The target is a GINS subunit domain-containing protein from Nitrososphaerota, or possibly one domain of it.

Target sequence: MSAEEFRSQLRMLEVEFENSLEEILLLKDIQRISLPSGVLEDLRAGASLRIYRWAARKLVEKSLAKPAEDFLDLKTVLQLKWKERNDPGELQPLPAYFYLRARRELSKGDSEILQHLRDVYSLRLSKIMSFAAKRTPASLIENLTPEEEILYENLLGIVNAWYEFIGGGGEK

Its binding site spans two helical stretches and a strand with adjoining loop, mixing nonpolar side chains with charged ones. The binder is a two-helix minibinder of 71 residues.

Starting binder: SEAARRRRRARRLRAFIKMLEDQIAELKTRLQGLKEGGKATEILTEIYEDFIAELEKLLKASRADLKAVLS

A model of the two together, with the target as the first chain:
């Protein structure tokens, strides 16, 4: 099972993320847009709407819209970091689609936010690796994000295969 | 089991592909209707074309993933 299979699972999650809704604010009046699964109303500058993330990205790229709120600011990332550090044995809750949403923020280049975000990543990865080394059943690990669930299943598989190799088989 | 997980993944991929195909077809039909009715402004055409292009990229990637899962 393979790095290819792991990347494929992450790509499927990306498709789900891109087809989830994002709130945007229009910067200009635009003509009515009908999507296969939704109706867009009140398409005037200043209007707020919820639209598929892939469509939102294209409107933002054309300067027709902007995101309704920032996903991360300095205060938020510092709170996440503090919570994660304060309880070294447990993962803390993260916002929905955290890694996929944070990846968009990395392209914006605020070096202070990025540094703290990387610390959050490192703290969580250390906890996840510790759970995998202990072969903790995934059902006992609270607050794994969907991205982390995919990671954990693959790590656990590798660790189990390693123990089968060194232990002479029969490992459960 | 491994085989059961592969079957679930293939089934989810087929569903995603079908959804993307339906979305692309609908957007193409709506764009063509706007063009034939004389209502397709340059901005609206670009928006629909960008939406279609993005979905076609996702579709291509999803089809490649399905092929890999089935191989």
């Amino acid at each position: 099972m393979s790095a290819e299979e792991f990347r494929s699972q992450l790509r499927m999650l990306e498709v789900e993320f891109e087809n989830s809704l994002e709130e945007i604010l229009l910067l200009k009046d635009i003509q009515r847009i009908s999507l296969p699964s939704g109706v867009l109303e009140d398409l005037r500058a200043g209007a707020s709407l919820r639209i598929y993330r892939w469509a939102a990205r294209k409107l933002v790229e054309k300067s027709l819209a902007k995101p309704a709120e920032d996903f991360l600011d300095l205060k938020t990332v510092l709170q996440l970091k503090w919570k994660e550090r304060n309880d070294p044995g447990e993962l803390q809750p993260l916002p929905a689609y955290f890694y996929l949403r944070a990846r968009r923020e990395l392209s914006k280049g605020d070096s202070e936010i990025l540094q703290h975000l990387r610390d959050v990543y490192s703290l969580r990865l250390s906890k996840i690796m510790s759970f995998a080394a202990k072969r903790t059943p995934a059902s006992l690990i609270e607050n794994l994000t969907p991205e982390e669930e995919i990671l954990y299943e693959n790590l656990l598989g590798i660790v189990n295969a390693w123990y089968e190799f060194i232990g002479g088989g029969g490992e459960k | 089991s491994e085989a059961a997980r592969r079957r679930r993944r293939a089934r989810r991929l087929r569903a995603f592909i079908k959804m993307l195909e339906d979305q692309i077809a609908e957007l193409k039909t709506r764009l063509q209707g706007l063009k034939e009715g004389g209502k397709a402004t340059e901005i609206l055409t670009e928006i629909y074309e960008d939406f279609i292009a993005e979905l076609e990229k996702l579709l291509k990637a999803s089809r490649a993933d399905l092929k890999a899962v089935l191989s």

Every structure and binding outcome here is inferred by computation, and none is measured. Each round makes one replacement in the incumbent, the best binder so far, and only improvements carry forward.

Q: Binder E54, on the second helix, forms salt bridges with target R57 and K58 and lies against K58. How does E54->V fare?

A: It outperforms the start in silico and becomes the incumbent. Valine gives up the salt bridges and rests on target W54 and K58. Covering the tryptophan ring and the lysine's hydrocarbon stem probably repays the lost charge pairs.

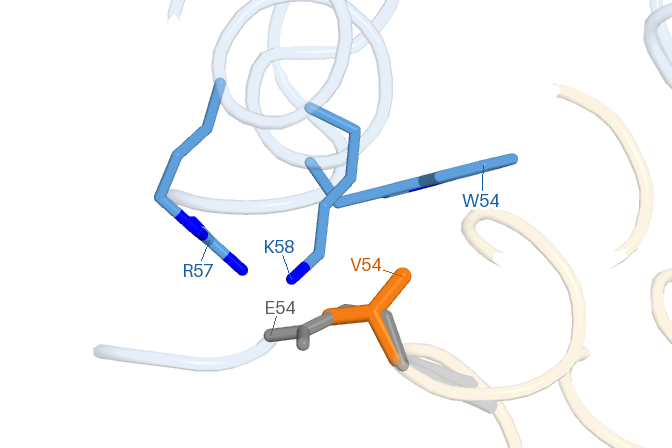
E54->V, with the old side chain gray, the new one orange, and target W54, R57 and K58 blue. The close-ups each come from a single predicted structure, whose polar contacts are dashed; a bond that most other predictions lack is treated as absent in the text.

Q: Binder S62, on the second helix, only grazes target V15. What does S62->Y do?

A: The replacement is predicted to be deleterious. Tyrosine makes fuller contact with target V15, but binder D65 loses its packing against target S8. The bulky ring may disturb the fit nearby.

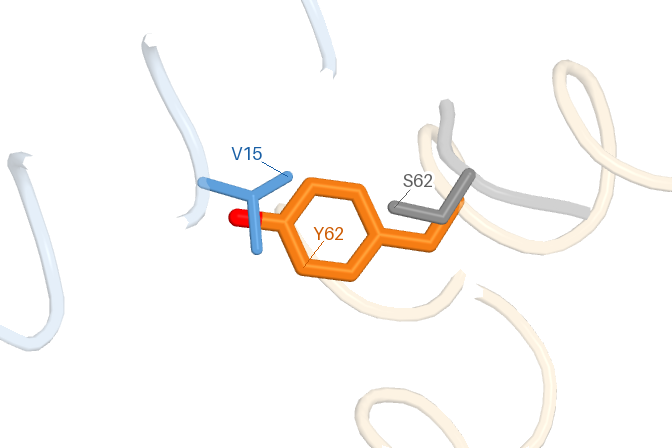
S62->Y beside target V15.

Q: Binder L55, on the second helix, sits against target W54. What follows from L55->R?

A: It underperforms badly in silico. No reliable bound arrangement emerges, so its contacts are unknown. Plausibly, this nonpolar spot cannot accommodate a long, charged side chain.

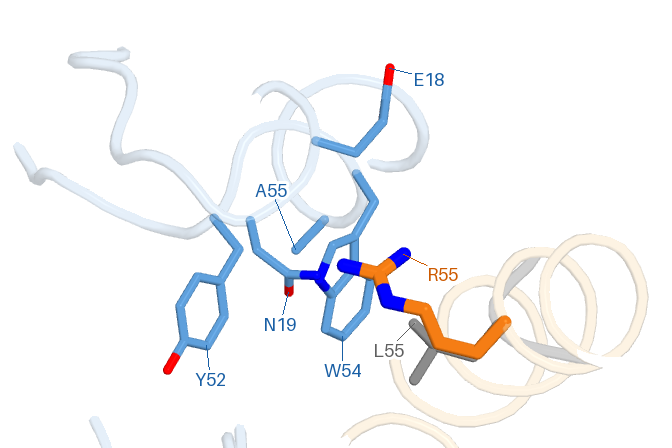
L55->R laid onto the incumbent's pose, with target E18, N19, Y52, W54 and A55.

Q: Binder E26, on the first helix, leans on target P36 in the loop. How does E26->T compare?

A: This variant underperforms in silico. Threonine hardly reaches target P36, and neighboring contacts with target S34 and L35 rearrange. It may be too short to cover the proline.

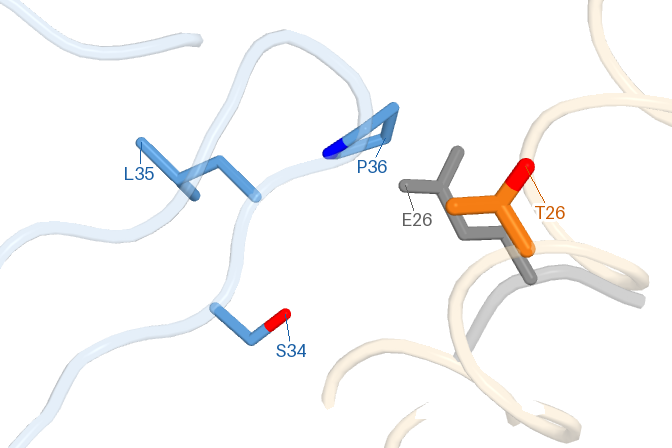
E26->T near target S34, L35 and P36.

Q: Binder I47, on the second helix, nestles against target L59 and L64. What is the effect of I47->E?

A: The predicted effect is deleterious. The binder adopts a different pose, with glutamate against target W54 and K58. A carboxylate is probably a poor partner for the leucines.

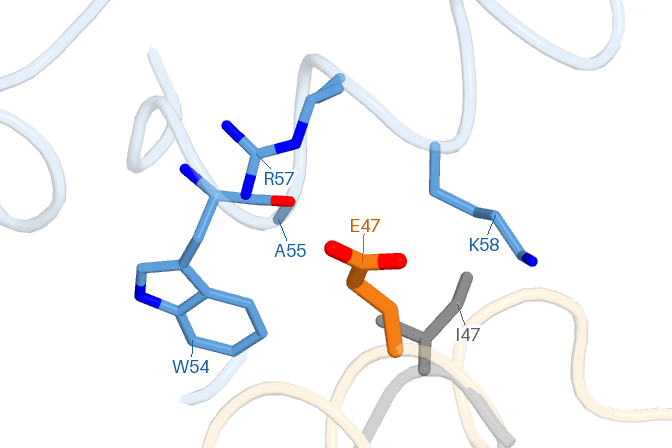
I47->E with target W54, A55, R57 and K58, the old binder laid onto the new pose.

Q: Binder Y48, on the second helix, touches target S34 in the strand and hydrogen-bonds to its backbone. What about Y48->H?

A: It is predicted to be neutral, so tyrosine stays. Histidine keeps the backbone bond, adds another hydrogen bond to target S34 and touches target I33. Either polar ring seems able to serve the strand.

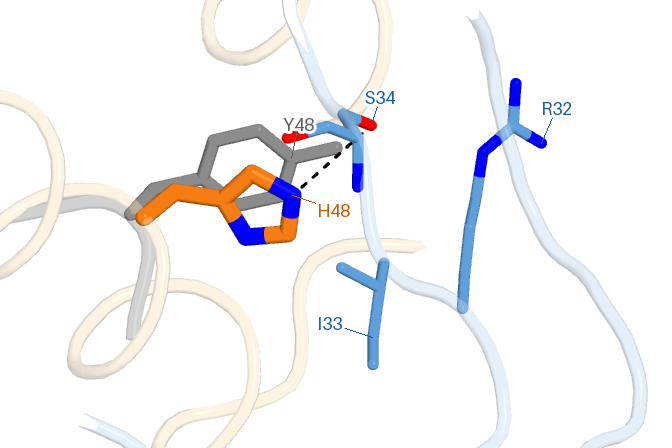
Y48->H alongside target R32, I33 and S34.

Q: Binder R12, on the first helix, contacts target M12 and forms a salt bridge with target E16. How does R12->K do?

A: It ties with the incumbent in silico. Lysine retains the methionine contact without the salt bridge, suggesting that this charge pair adds little.

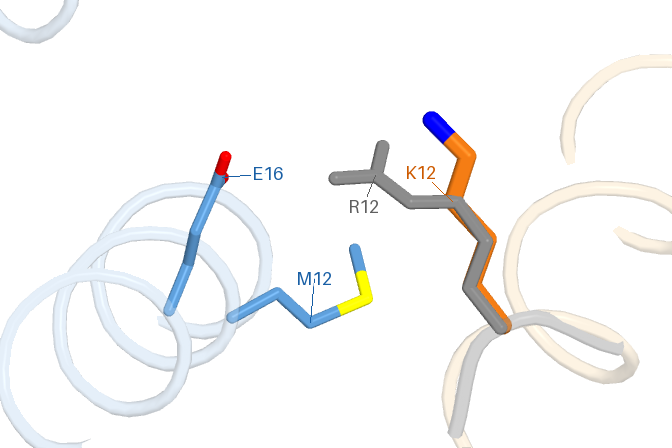
R12->K with target M12 and E16.

Q: Binder R30, on the first helix, rests against target S34. What comes of R30->I?

A: Predicted to be beneficial, it is carried forward. Isoleucine still meets target S34, while binder L27 gains target W54 and binder F51 leaves target L59. A compact nonpolar residue may let this end settle better.

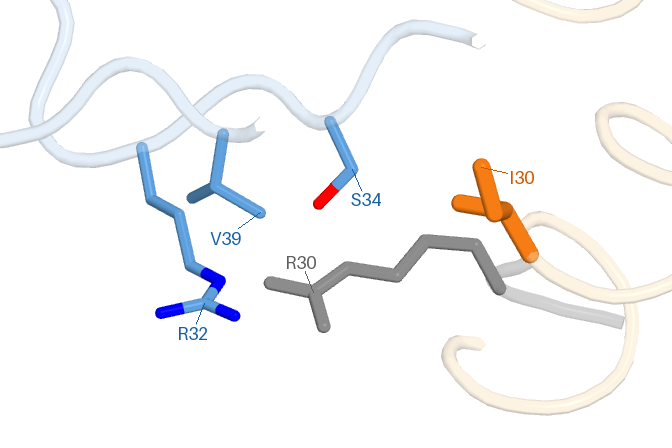
R30->I near target R32, S34 and V39.

Q: Binder A61, on the second helix, touches target R11. What does A61->E bring?

A: The prediction is neutral, and alanine remains. Glutamate lies against target R11 without forming a salt bridge, so its charge apparently goes unused.

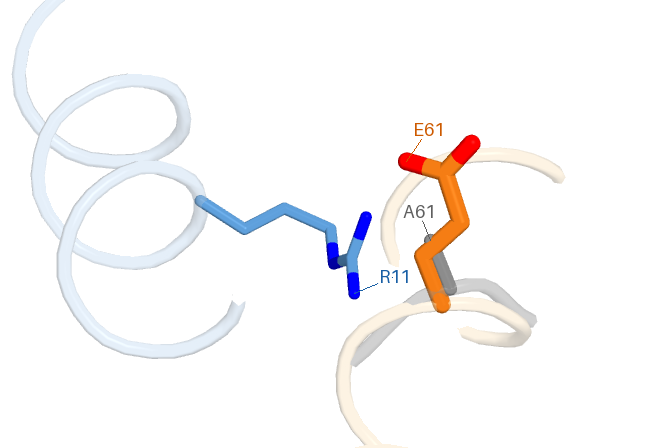
A61->E beside target R11.

Q: Binder L20, on the first helix, brushes target V15 and N19. How does L20->M fare?

A: The two perform about equally in silico. Methionine contacts target V15 more fully, while elsewhere some packing is gained and binder R6 loses its salt bridge to target E5. These changes may cancel.

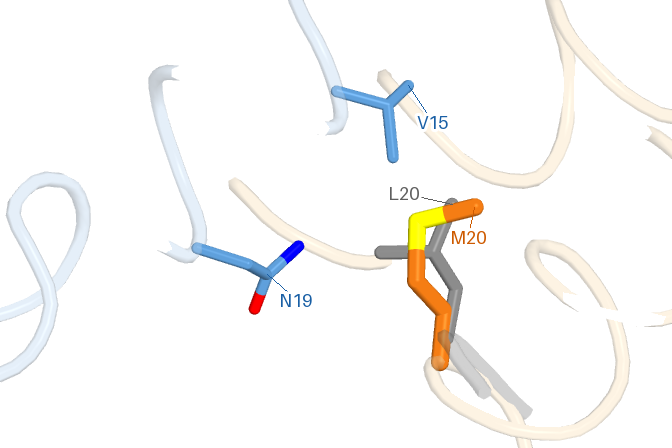
L20->M with target V15 and N19.

Q: Binder L58, on the second helix, lies against target E18. What happens with L58->I?

A: It outperforms the incumbent by a wide margin in silico and takes its place. The pose shifts, and isoleucine meets target R11, E14 and V15. Binder F16, I30 and L34 gain contacts with target R11, P36 and S34 respectively, though binder R6 and R9 lose some. Branching closer to the backbone may seat the whole binder better.

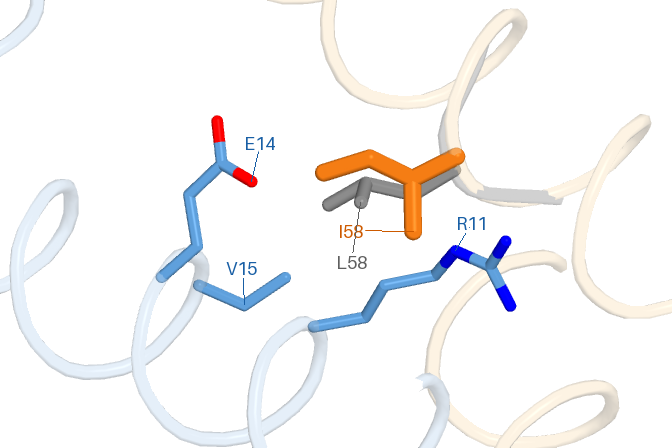
L58->I with target R11, E14 and V15, the old binder laid onto the new pose.

Q: Binder R9, on the first helix, now rests on target E5. How does R9->W compare?

A: The replacement is predicted to be beneficial and joins the incumbent. Tryptophan spreads over target E5, S8, Q9 and M12, and binder R5 gains a salt bridge with target E5. The broad ring probably covers this helical face well enough to outweigh contacts lost elsewhere.

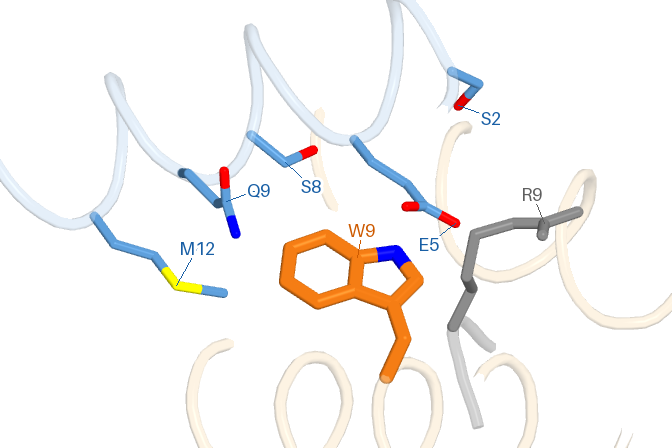
R9->W among target S2, E5, S8, Q9 and M12.

Q: Binder R5, on the first helix, pairs its charge with target E5. What does R5->I do?

A: It is predicted to be strongly deleterious. Isoleucine finds no lasting contact, the pose shifts, and binder W9, L20 and I30 lose packing. Binder R6 takes over the salt bridge, but binder E2 also nears the like-charged target E5. The original pair may help hold the binder in register.

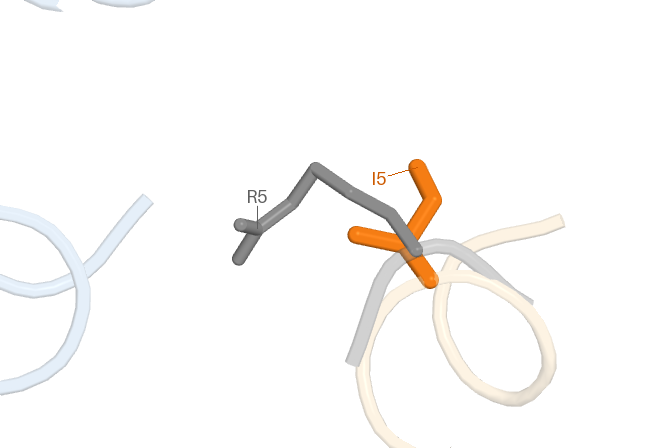
R5->I, the old binder laid onto the new pose, with no target residue near enough to draw.

Q: Binder L34, on the first helix, contacts target S34. What results from L34->Y?

A: Performance is essentially unchanged in silico, so leucine stays. Tyrosine keeps the contact and adds a hydrogen bond to target S34, perhaps merely replacing one with water.

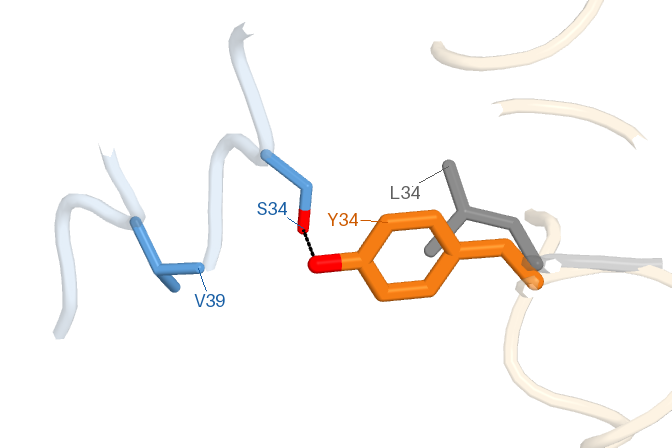
L34->Y near target S34 and V39.

Q: Binder A61 still touches target R11. How does A61->E fare in an incumbent that now carries I58 and W9?

A: Here it underperforms severely in silico. Glutamate forms a salt bridge with target R11, binder R12 loses target M12, and some packing is gained near the strand. These contacts do not explain the drop. Since the same replacement was neutral earlier, the shifted interface may leave less room here.

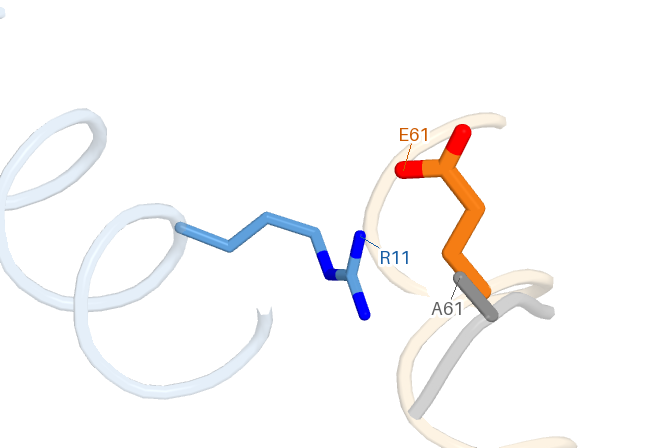
A61->E and target R11.

Q: Binder L20 now sits against target V15. What is the effect of L20->V?

A: A large deleterious effect is predicted. Valine has no stable target contact, the pose shifts, and binder I30 and L34 lose target P36 and S34 respectively. With methionine tolerated earlier, this position seems to need reach.

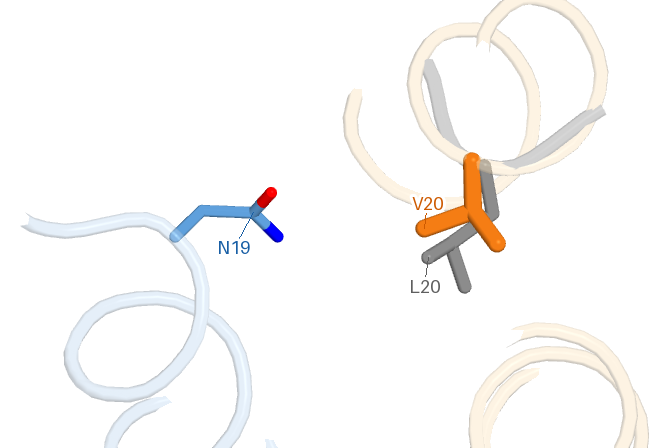
L20->V with target N19, the old binder laid onto the new pose.

Q: Binder L34 still lies against target S34. What about L34->Q?

A: It is predicted to be neutral and is not kept. Glutamine touches target S34 as leucine and tyrosine do, suggesting a tolerant position.

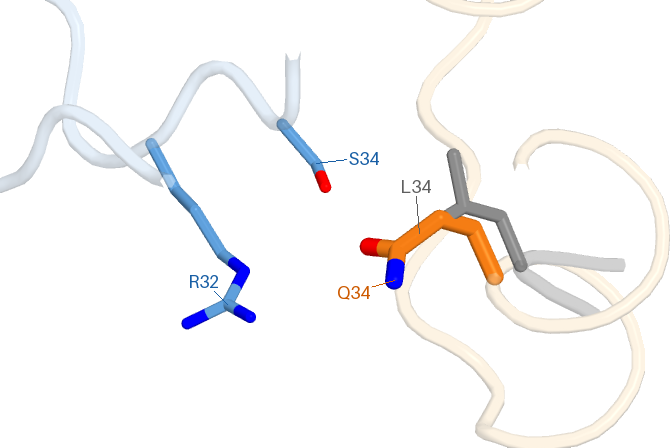
L34->Q beside target R32 and S34.

The best design in the series carries R9->W, R30->I, E54->V and L58->I. It far outperforms the start in silico, and its interface is predicted with confidence.

Final binder: SEAARRRRWARRLRAFIKMLEDQIAELKTILQGLKEGGKATEILTEIYEDFIAVLEKILKASRADLKAVLS

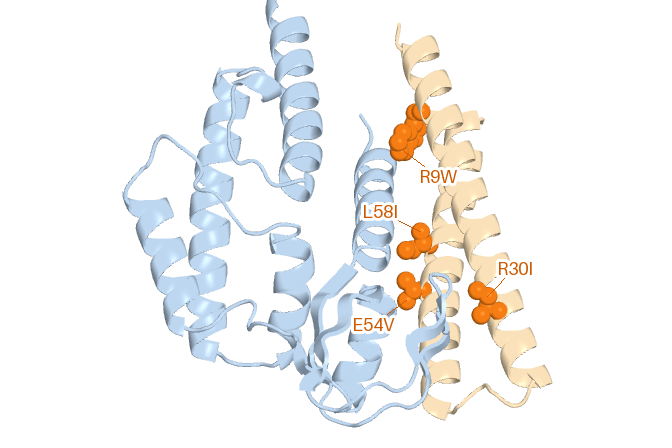
The final complex, with the target pale blue, the binder pale orange and side chains that differ from the start as orange spheres.

The predictions favor well-fitted nonpolar side chains along the target helix bearing R11, M12 and V15: a broad ring at binder position 9, isoleucine at 58, and the reach of leucine or methionine at 20, alongside binder F16 and L55. Around target W54, the modelled interface rests on binder L27, I47 and F51, and valine is favored over glutamate at binder position 54. Near the strand and loop, binder I30 covers target P36, and a polar ring at binder position 48 bonds to the backbone of target S34.

Complementary charges border this packing. Binder R5 pairs with target E5, binder D65 with target R11, and binder E46 and D50 with target K58, though of these only R5 is tested. Binder position 34 accepts varied side chains, and 12 accepts lysine. The predictions disfavor glutamate at binder position 47, arginine at 55, isoleucine at 5, shorter side chains at 20 and 26, tyrosine at 62 and, once I58 and W9 are present, glutamate at 61.